# Shaping a nanobody against acyl carrier protein

Let's begin with the surface our binder covers on acyl carrier protein from Gammaproteobacteria. It is mostly helical, with a hydrophobic stretch lying beside a cluster of acidic side chains.

Here is the target: MTISFENLQGDLAEILDVKVTEVTADTELTGSEHWDSFAMLSAVALVTQYTEKQVTLGDLSHLATINDFISLLKKLKES

And here is the starting nanobody: QVQLVESGGGLVQPGRSLRLSCAASGYTRRIVVAAWYRQAPGKQRELVASIILRSGINYADSVKGRFTISRDNGKNTVYLQMNSLKPEDTAVYYCNVLLGVYWGQGTQVTVSS

Predicted structure:
């Protein structure tokens, strides 16, 4: 699977429980009410799907924006 | 408090179909990560089907082509459509949400003549 905002936008909208049109690469994660433990657990599954690697909630709880999440995926896939 | 309630199990003859449902209560988000497991007597519990977001659907080899996992976001419900049932499918079926965080109590499926 190719890691890109375009490929992830729909899944991230489902994780955040928002409309797809509200999701951009600059969308806030940390500090948003939508980035709670349910969202982060769902994101753990998404990380495993794209990279075959596991992360912790701690790894995800400090991400500021969706662009930071995408960067994490790219880093994990290359390691 | 989140509760998962499975339904749709029963006793059926080989070759018949059943549809299992897993309804979540107290869960205020969309169900986007879910799975069905089963456990037969004397065996370890095994993954049957999983659904992760829009494209992450997987099946155990023993059920591919016969079983279908799906979800209904409007009802907070996950389904397992089980077609062409075999005696080997006899087990208690468990619904799981959020990577093992929430489990139902199980529903018995018995396939016998």
């Amino acid at each position: 699977m190719t890691i890109s905002f375009e490929n992830l936008q729909g899944d991230l909208a489902e994780i955040l429980d928002v409309k797809v049109t509200e999701v951009t690469a600059d969308t806030e994660l940390t500090g948003s009410e939508h980035w709670d433990s349910f969202a982060m657990l769902s994101a753990v599954a998404l990380v495993t799907q794209y990279t075959e690697k596991q992360v912790t909630l701690g790894d995800l709880s400090h991400l500021a924006t969706i662009n930071d999440f995408i960067s994490l995926l790219k880093k994990l896939k290359e390691s | 408090q989140v509760q998962l309630v499975e339904s749709g199990g029963g006793l059926v003859q080989p070759g018949r179909s059943l549809r299992l449902s897993c309804a979540a209560s107290g869960y205020t988000r969309r169900i986007v990560v879910a799975a069905w497991y089963r456990q037969a007597p004397g065996k370890q519990r095994e993954l049957v089907a999983s659904i992760i977001l829009r494209s992450g659907i997987n099946y155990a080899d023993s059920v591919k082509g016969r079983f279908t996992i799906s979800r209904d976001n409007g009802k907070n419900t996950v389904y397992l459509q089980m077609n062409s049932l075999k005696p080997e499918d006899t087990a208690v079926y468990y619904c799981n949400v959020l990577l093992g965080v929430y489990w139902g109590q199980g529903t018995q499926v018995t396939v016998s003549s």

Nothing here is measured: every structure and every outcome is computed. Numbering runs sequentially along each chain, not by an antibody scheme. All mutations are in the binder, and each variant is built on the best design so far, which I call the working design.

## Across the binding loops

We start with tyrosine in place of Arg54 and tryptophan in place of Leu99, which are predicted to leave us a far poorer binder. Arg54, in CDR2, lies against the target's Gly10 and makes a backbone hydrogen bond to its Asp11. Leu99, in CDR3, covers target Val44 and Ala45. The variant cannot be placed reliably, so crowding by the rings is only a guess.

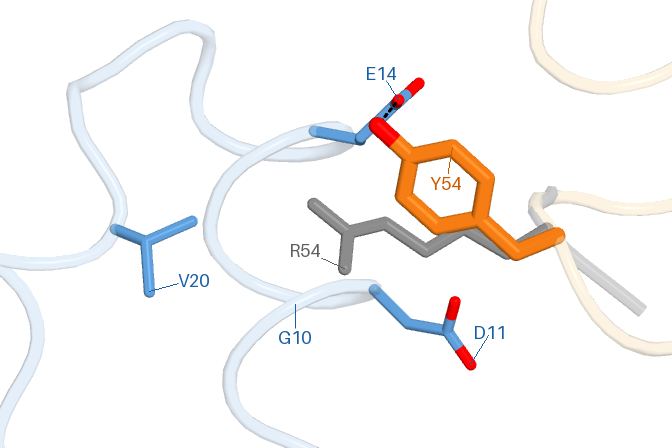
Tyrosine in place of Arg54 near target Gly10 and Asp11, with the old side chain gray, the new one orange and target residues blue. The close-ups each come from a single predicted structure, whose polar contacts are dashed; the text goes by what most predictions agree on, which may be fewer bonds.

According to the structural model, serine in place of Arg30 with leucine in place of Val101 leaves binding about the same. CDR1 gives up a salt bridge to target Asp17, while Leu101 reaches target Phe38 and the binder's Arg54 pairs with target Asp11. These changes may cancel, and we keep neither mutation.

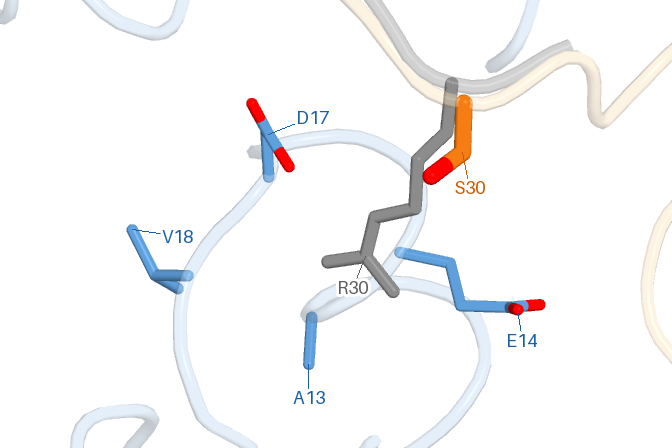
Serine in place of Arg30, near target Glu14 and Asp17.

With phenylalanine in place of Leu98, predicted affinity comes out behind the working design. Either side chain rests on the target's Phe38 and Leu41, but the binder's Arg29 now loses touch with Phe38. Perhaps the ring disturbs its neighbors. Leucine stays.

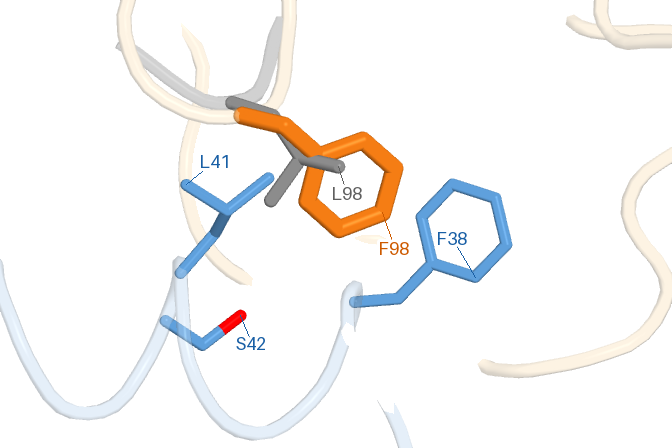
Phenylalanine in place of Leu98, near target Phe38 and Leu41.

Next is histidine in place of Val33, and the computed verdict is far worse. Valine sits against the target's small Ser42 and Ala45. Histidine yields no dependable arrangement, plausibly because a larger, polar ring doesn't fit there, so we keep valine.

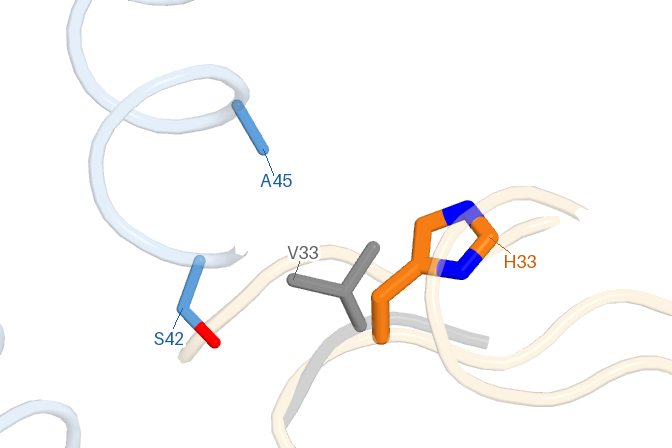
Histidine in place of Val33, near target Ser42 and Ala45.

The form with phenylalanine in place of both Arg54 and Leu98 is expected to grip far less tightly. Those positions normally meet target Asp11 and Phe38, respectively, but the new contacts are uncertain. Phe98 alone does less harm, so I infer that a ring at 54 adds to the damage. We discard both.

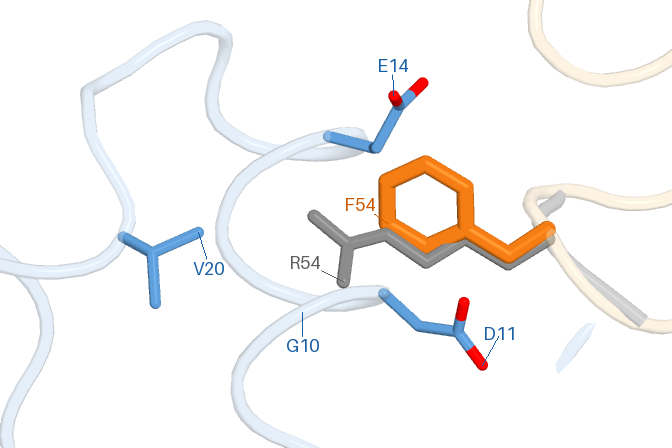
Phenylalanine in place of Arg54, near target Gly10 and Asp11.

## CDR2 and the target's Asp11

With valine in place of Ile52 and serine in place of Arg54, modelled affinity rises above the working design. Valine preserves the contact with target Ala45. Serine gives up target Gly10, but keeps the backbone hydrogen bond to target Asp11 and adds another, as a hydroxyl beside a carboxylate readily can. We can't divide the credit, and both mutations go forward.

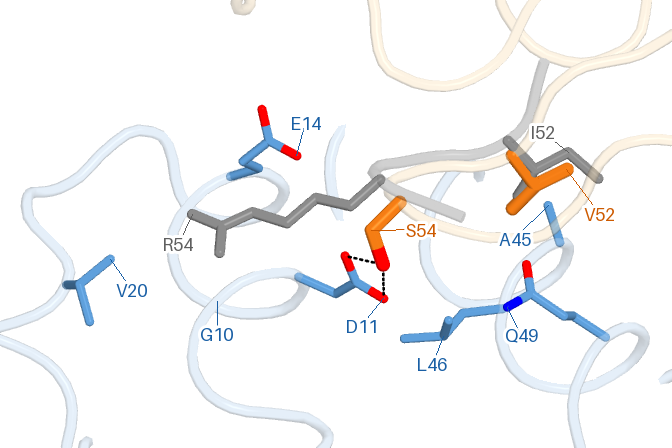
Serine in place of Arg54 and valine in place of Ile52, near target Asp11 and Ala45.

Glycine in place of Leu53 is predicted to give a better binder. Leucine touches the target's Asp11, Ile15 and Leu46, whereas glycine only brushes Asp11. But notice the neighbors: the binder's Val32 now reaches Ile15, and its Val52 reaches Leu46. Removing the side chain may let the loops settle closer. Glycine joins the working design.

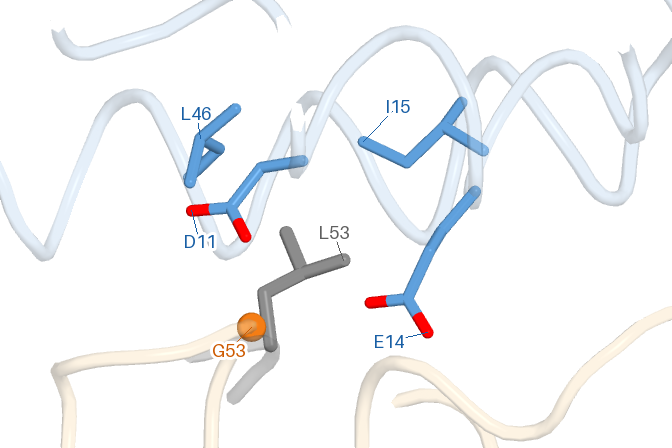
Glycine in place of Leu53, near target Asp11, Ile15 and Leu46.

## Around the target's Phe38 and Leu41

In the model, valine in place of Leu98 with threonine in place of Tyr102 sharply decreases binding. Valine still meets target Phe38 and Leu41 but no longer reaches Ser42, and threonine loses tyrosine's light touch on Phe38. The shorter pair may cover this hydrophobic patch less well. Neither is kept.

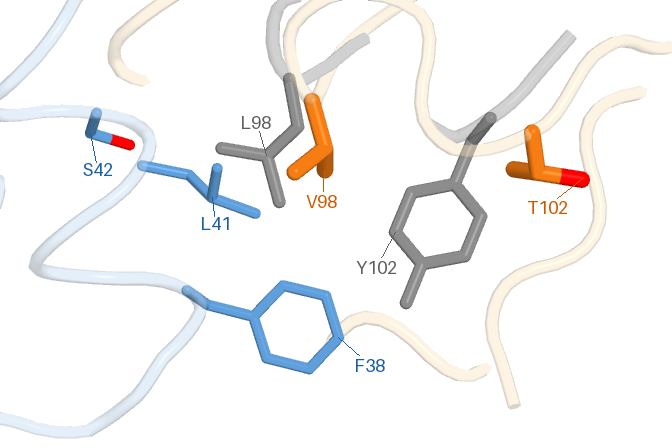
Valine in place of Leu98 and threonine in place of Tyr102, near target Phe38, Leu41 and Ser42.

With leucine in place of Val101 alone, predicted affinity comes out about even. Valine skims target Leu41, while leucine lies against target Phe38. The binder's Leu98 meanwhile loses target Ser42, which may offset the gain. Valine stays.

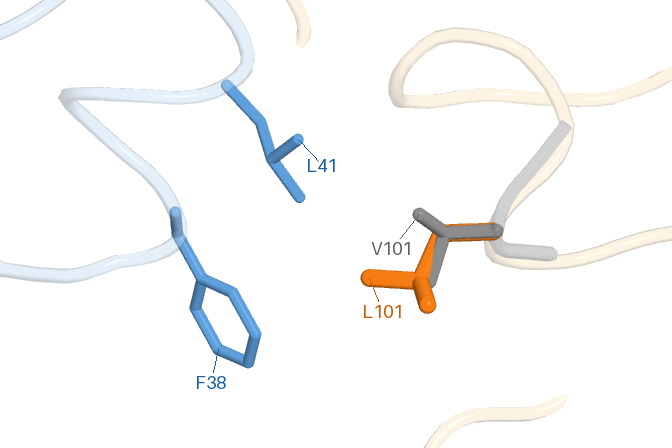
Leucine in place of Val101, near target Phe38 and Leu41.

Now take arginine in place of Ser54, again with leucine in place of Val101: the prediction is roughly equivalent to the working design. Leucine behaves as before. Arginine replaces serine's extra hydrogen bond with a salt bridge to target Asp11, and reaches the target's Gly10 and Asn7 backbone. Either polar partner seems to suit Asp11 in this setting, and we change nothing.

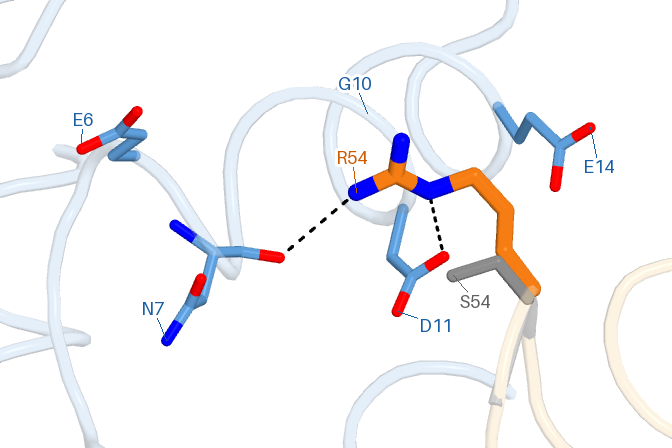
Arginine in place of Ser54, near target Asn7, Gly10 and Asp11.

The form with isoleucine in place of Leu99 and tyrosine in place of Val101 is predicted to hold the target much more loosely. Isoleucine retains target Val44 and Ala45, and tyrosine makes fuller contact with target Leu41. The contacts don't explain so large a loss. We drop both.

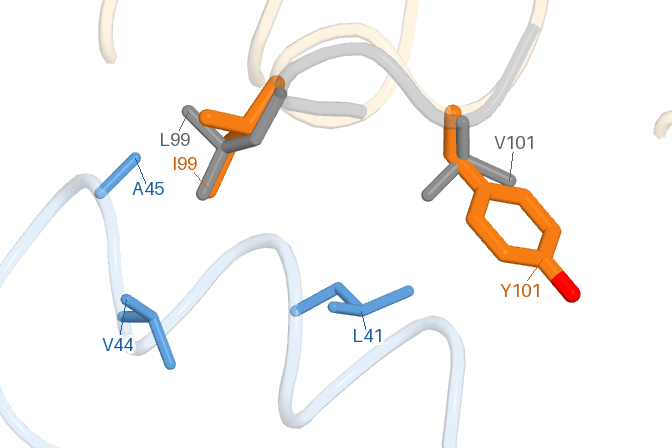
Isoleucine in place of Leu99 and tyrosine in place of Val101, near target Leu41, Val44 and Ala45.

With lysine in place of Tyr102, expected affinity sinks far below the working design. Tyrosine only grazes target Phe38, and lysine finds no lasting partner. Yet the binder's Leu98 loses target Leu41 and Ser42, and its Leu99 loses target Val44. That suggests tyrosine helps hold CDR3 in shape, and it stays.

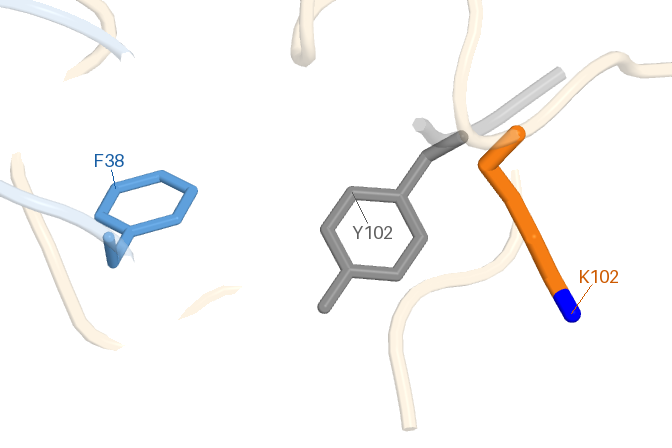
Lysine in place of Tyr102, near target Phe38.

Histidine in place of Arg29 with asparagine in place of Leu98 is predicted to make a much poorer binder. Histidine reduces the salt bridge with target Asp36 to a hydrogen bond and loses the bonds to the backbone of target Ile15 and His34. Asparagine adds hydrogen bonds to target Phe38 and Ser42, but puts a polar amide on a greasy patch. Either could be costly, and neither goes forward.

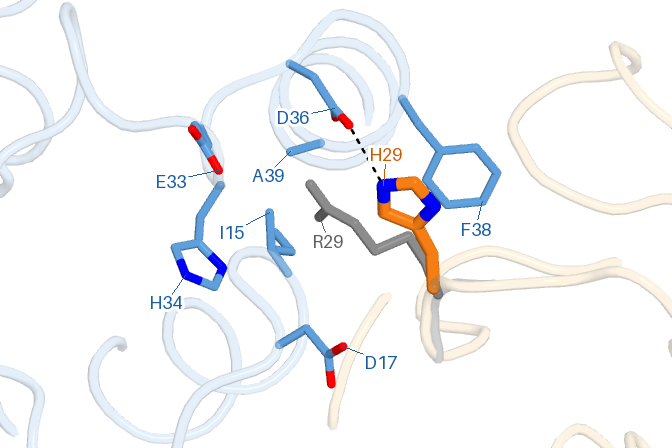
Histidine in place of Arg29, near target Ile15, His34, Asp36 and Phe38.

According to the model, aspartate in place of Ser55 with phenylalanine in place of Leu98 greatly decreases binding. Serine lightly touches target Met1 and Gln49, and aspartate settles against Met1. Phenylalanine keeps target Phe38 and Leu41 but loses Ser42. We have seen this ring do harm alone, and negative charge facing an acidic target may compound it. We set both aside.

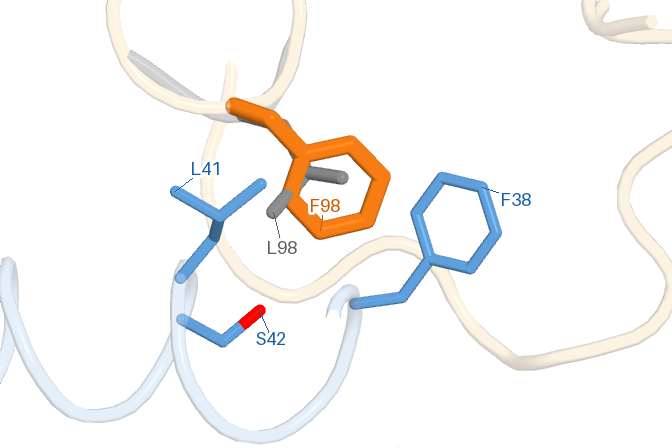
Phenylalanine in place of Leu98, near target Phe38, Leu41 and Ser42.

## CDR1 and its neighbors

With serine in place of Thr28 and lysine in place of Arg30, computed affinity comes out about level. Position 28 hardly engages target Asp17 either way. Lysine stays against target Glu14, but loses arginine's salt bridge to Asp17 and its bonds to the backbone of target Ala13 and Val18. Those links seem to add little, perhaps because water competes for them. The working design stands.

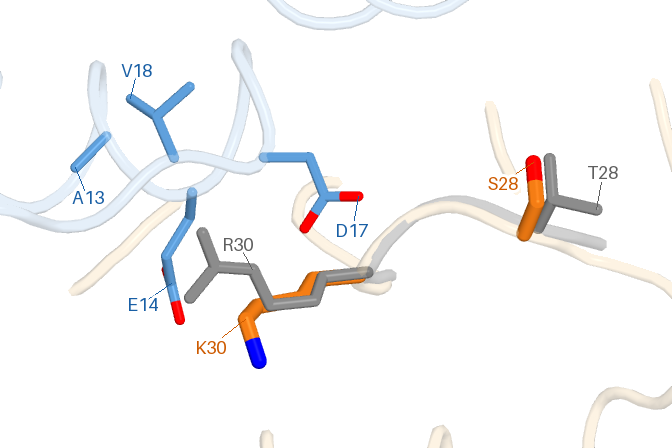
Lysine in place of Arg30 and serine in place of Thr28, near target Glu14 and Asp17.

For phenylalanine in place of Val32 with alanine in place of Ser55, the computed verdict is better. Valine touches the target's Glu14 and Ile15, and the ring extends that reach to its Asp11, Ser42 and Leu46. It may occupy room once taken by the binder's Leu53. Alanine, where serine made only glancing contact, nestles against target Gln49 and Tyr50 and makes a backbone hydrogen bond to Asp11. Either mutation could account for the gain, and we keep both.

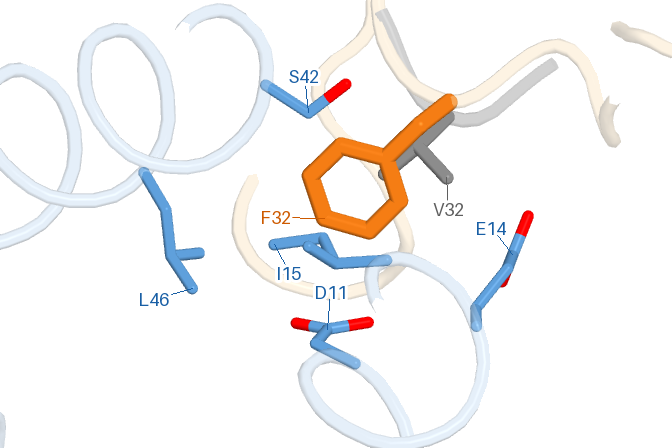
Phenylalanine in place of Val32, near target Asp11, Ile15, Ser42 and Leu46.

With leucine in place of both Tyr27 and Val101, predicted affinity stays about level with the working design. Position 27 loses its contact with target Phe38, while Leu101 meets both Phe38 and target Leu41. One contact may simply substitute for another, and neither mutation is adopted.

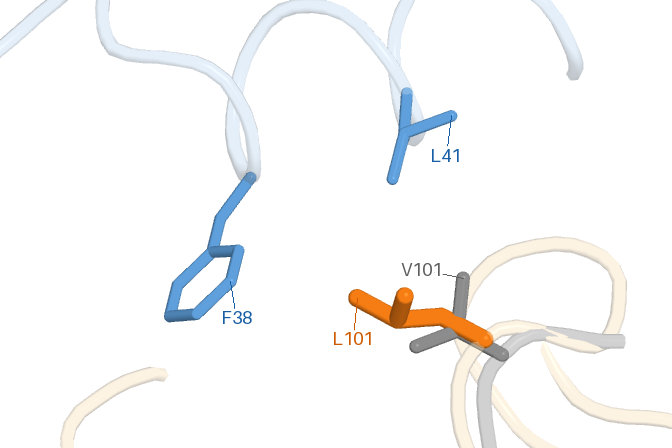
Leucine in place of Val101, near target Phe38 and Leu41.

## The whole interface

The best design overall carries Phe32, Val52, Gly53, Ser54 and Ala55. It is predicted to bind far better than the starting nanobody, and its interface is modelled with confidence.

Here is its sequence: QVQLVESGGGLVQPGRSLRLSCAASGYTRRIFVAAWYRQAPGKQRELVASIVGSAGINYADSVKGRFTISRDNGKNTVYLQMNSLKPEDTAVYYCNVLLGVYWGQGTQVTVSS

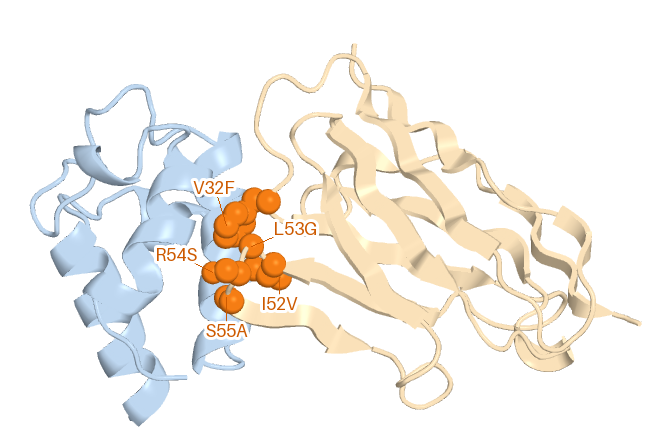
The final complex, with the target pale blue, the binder pale orange and the side chains that differ from the start as orange spheres.

So what does this target want? The predictions favor a compact CDR2 beside an aromatic ring at binder position 32, which spans the target's Ile15 and Leu46, though that ring is tested only together with Ala55. They favor glycine over leucine at 53, and a hydrogen-bond donor at 54 facing target Asp11.

On the hydrophobic stretch, they favor the binder's small Val33 and its Leu98 and Leu99, apparently supported by Tyr102. On the acidic side, the binder's Arg29 pairs with target Asp36 and its framework Arg71 with target Glu14, although neither is tested alone. Binder positions 27, 28 and 30 look more forgiving, and 101 accepts leucine.

The predictions argue against histidine at 33, phenylalanine at 98 and lysine at 102. With less certainty, because the mutations come in pairs, they also discourage rings at 54, aspartate at 55 and other replacements for the leucines at 98 and 99.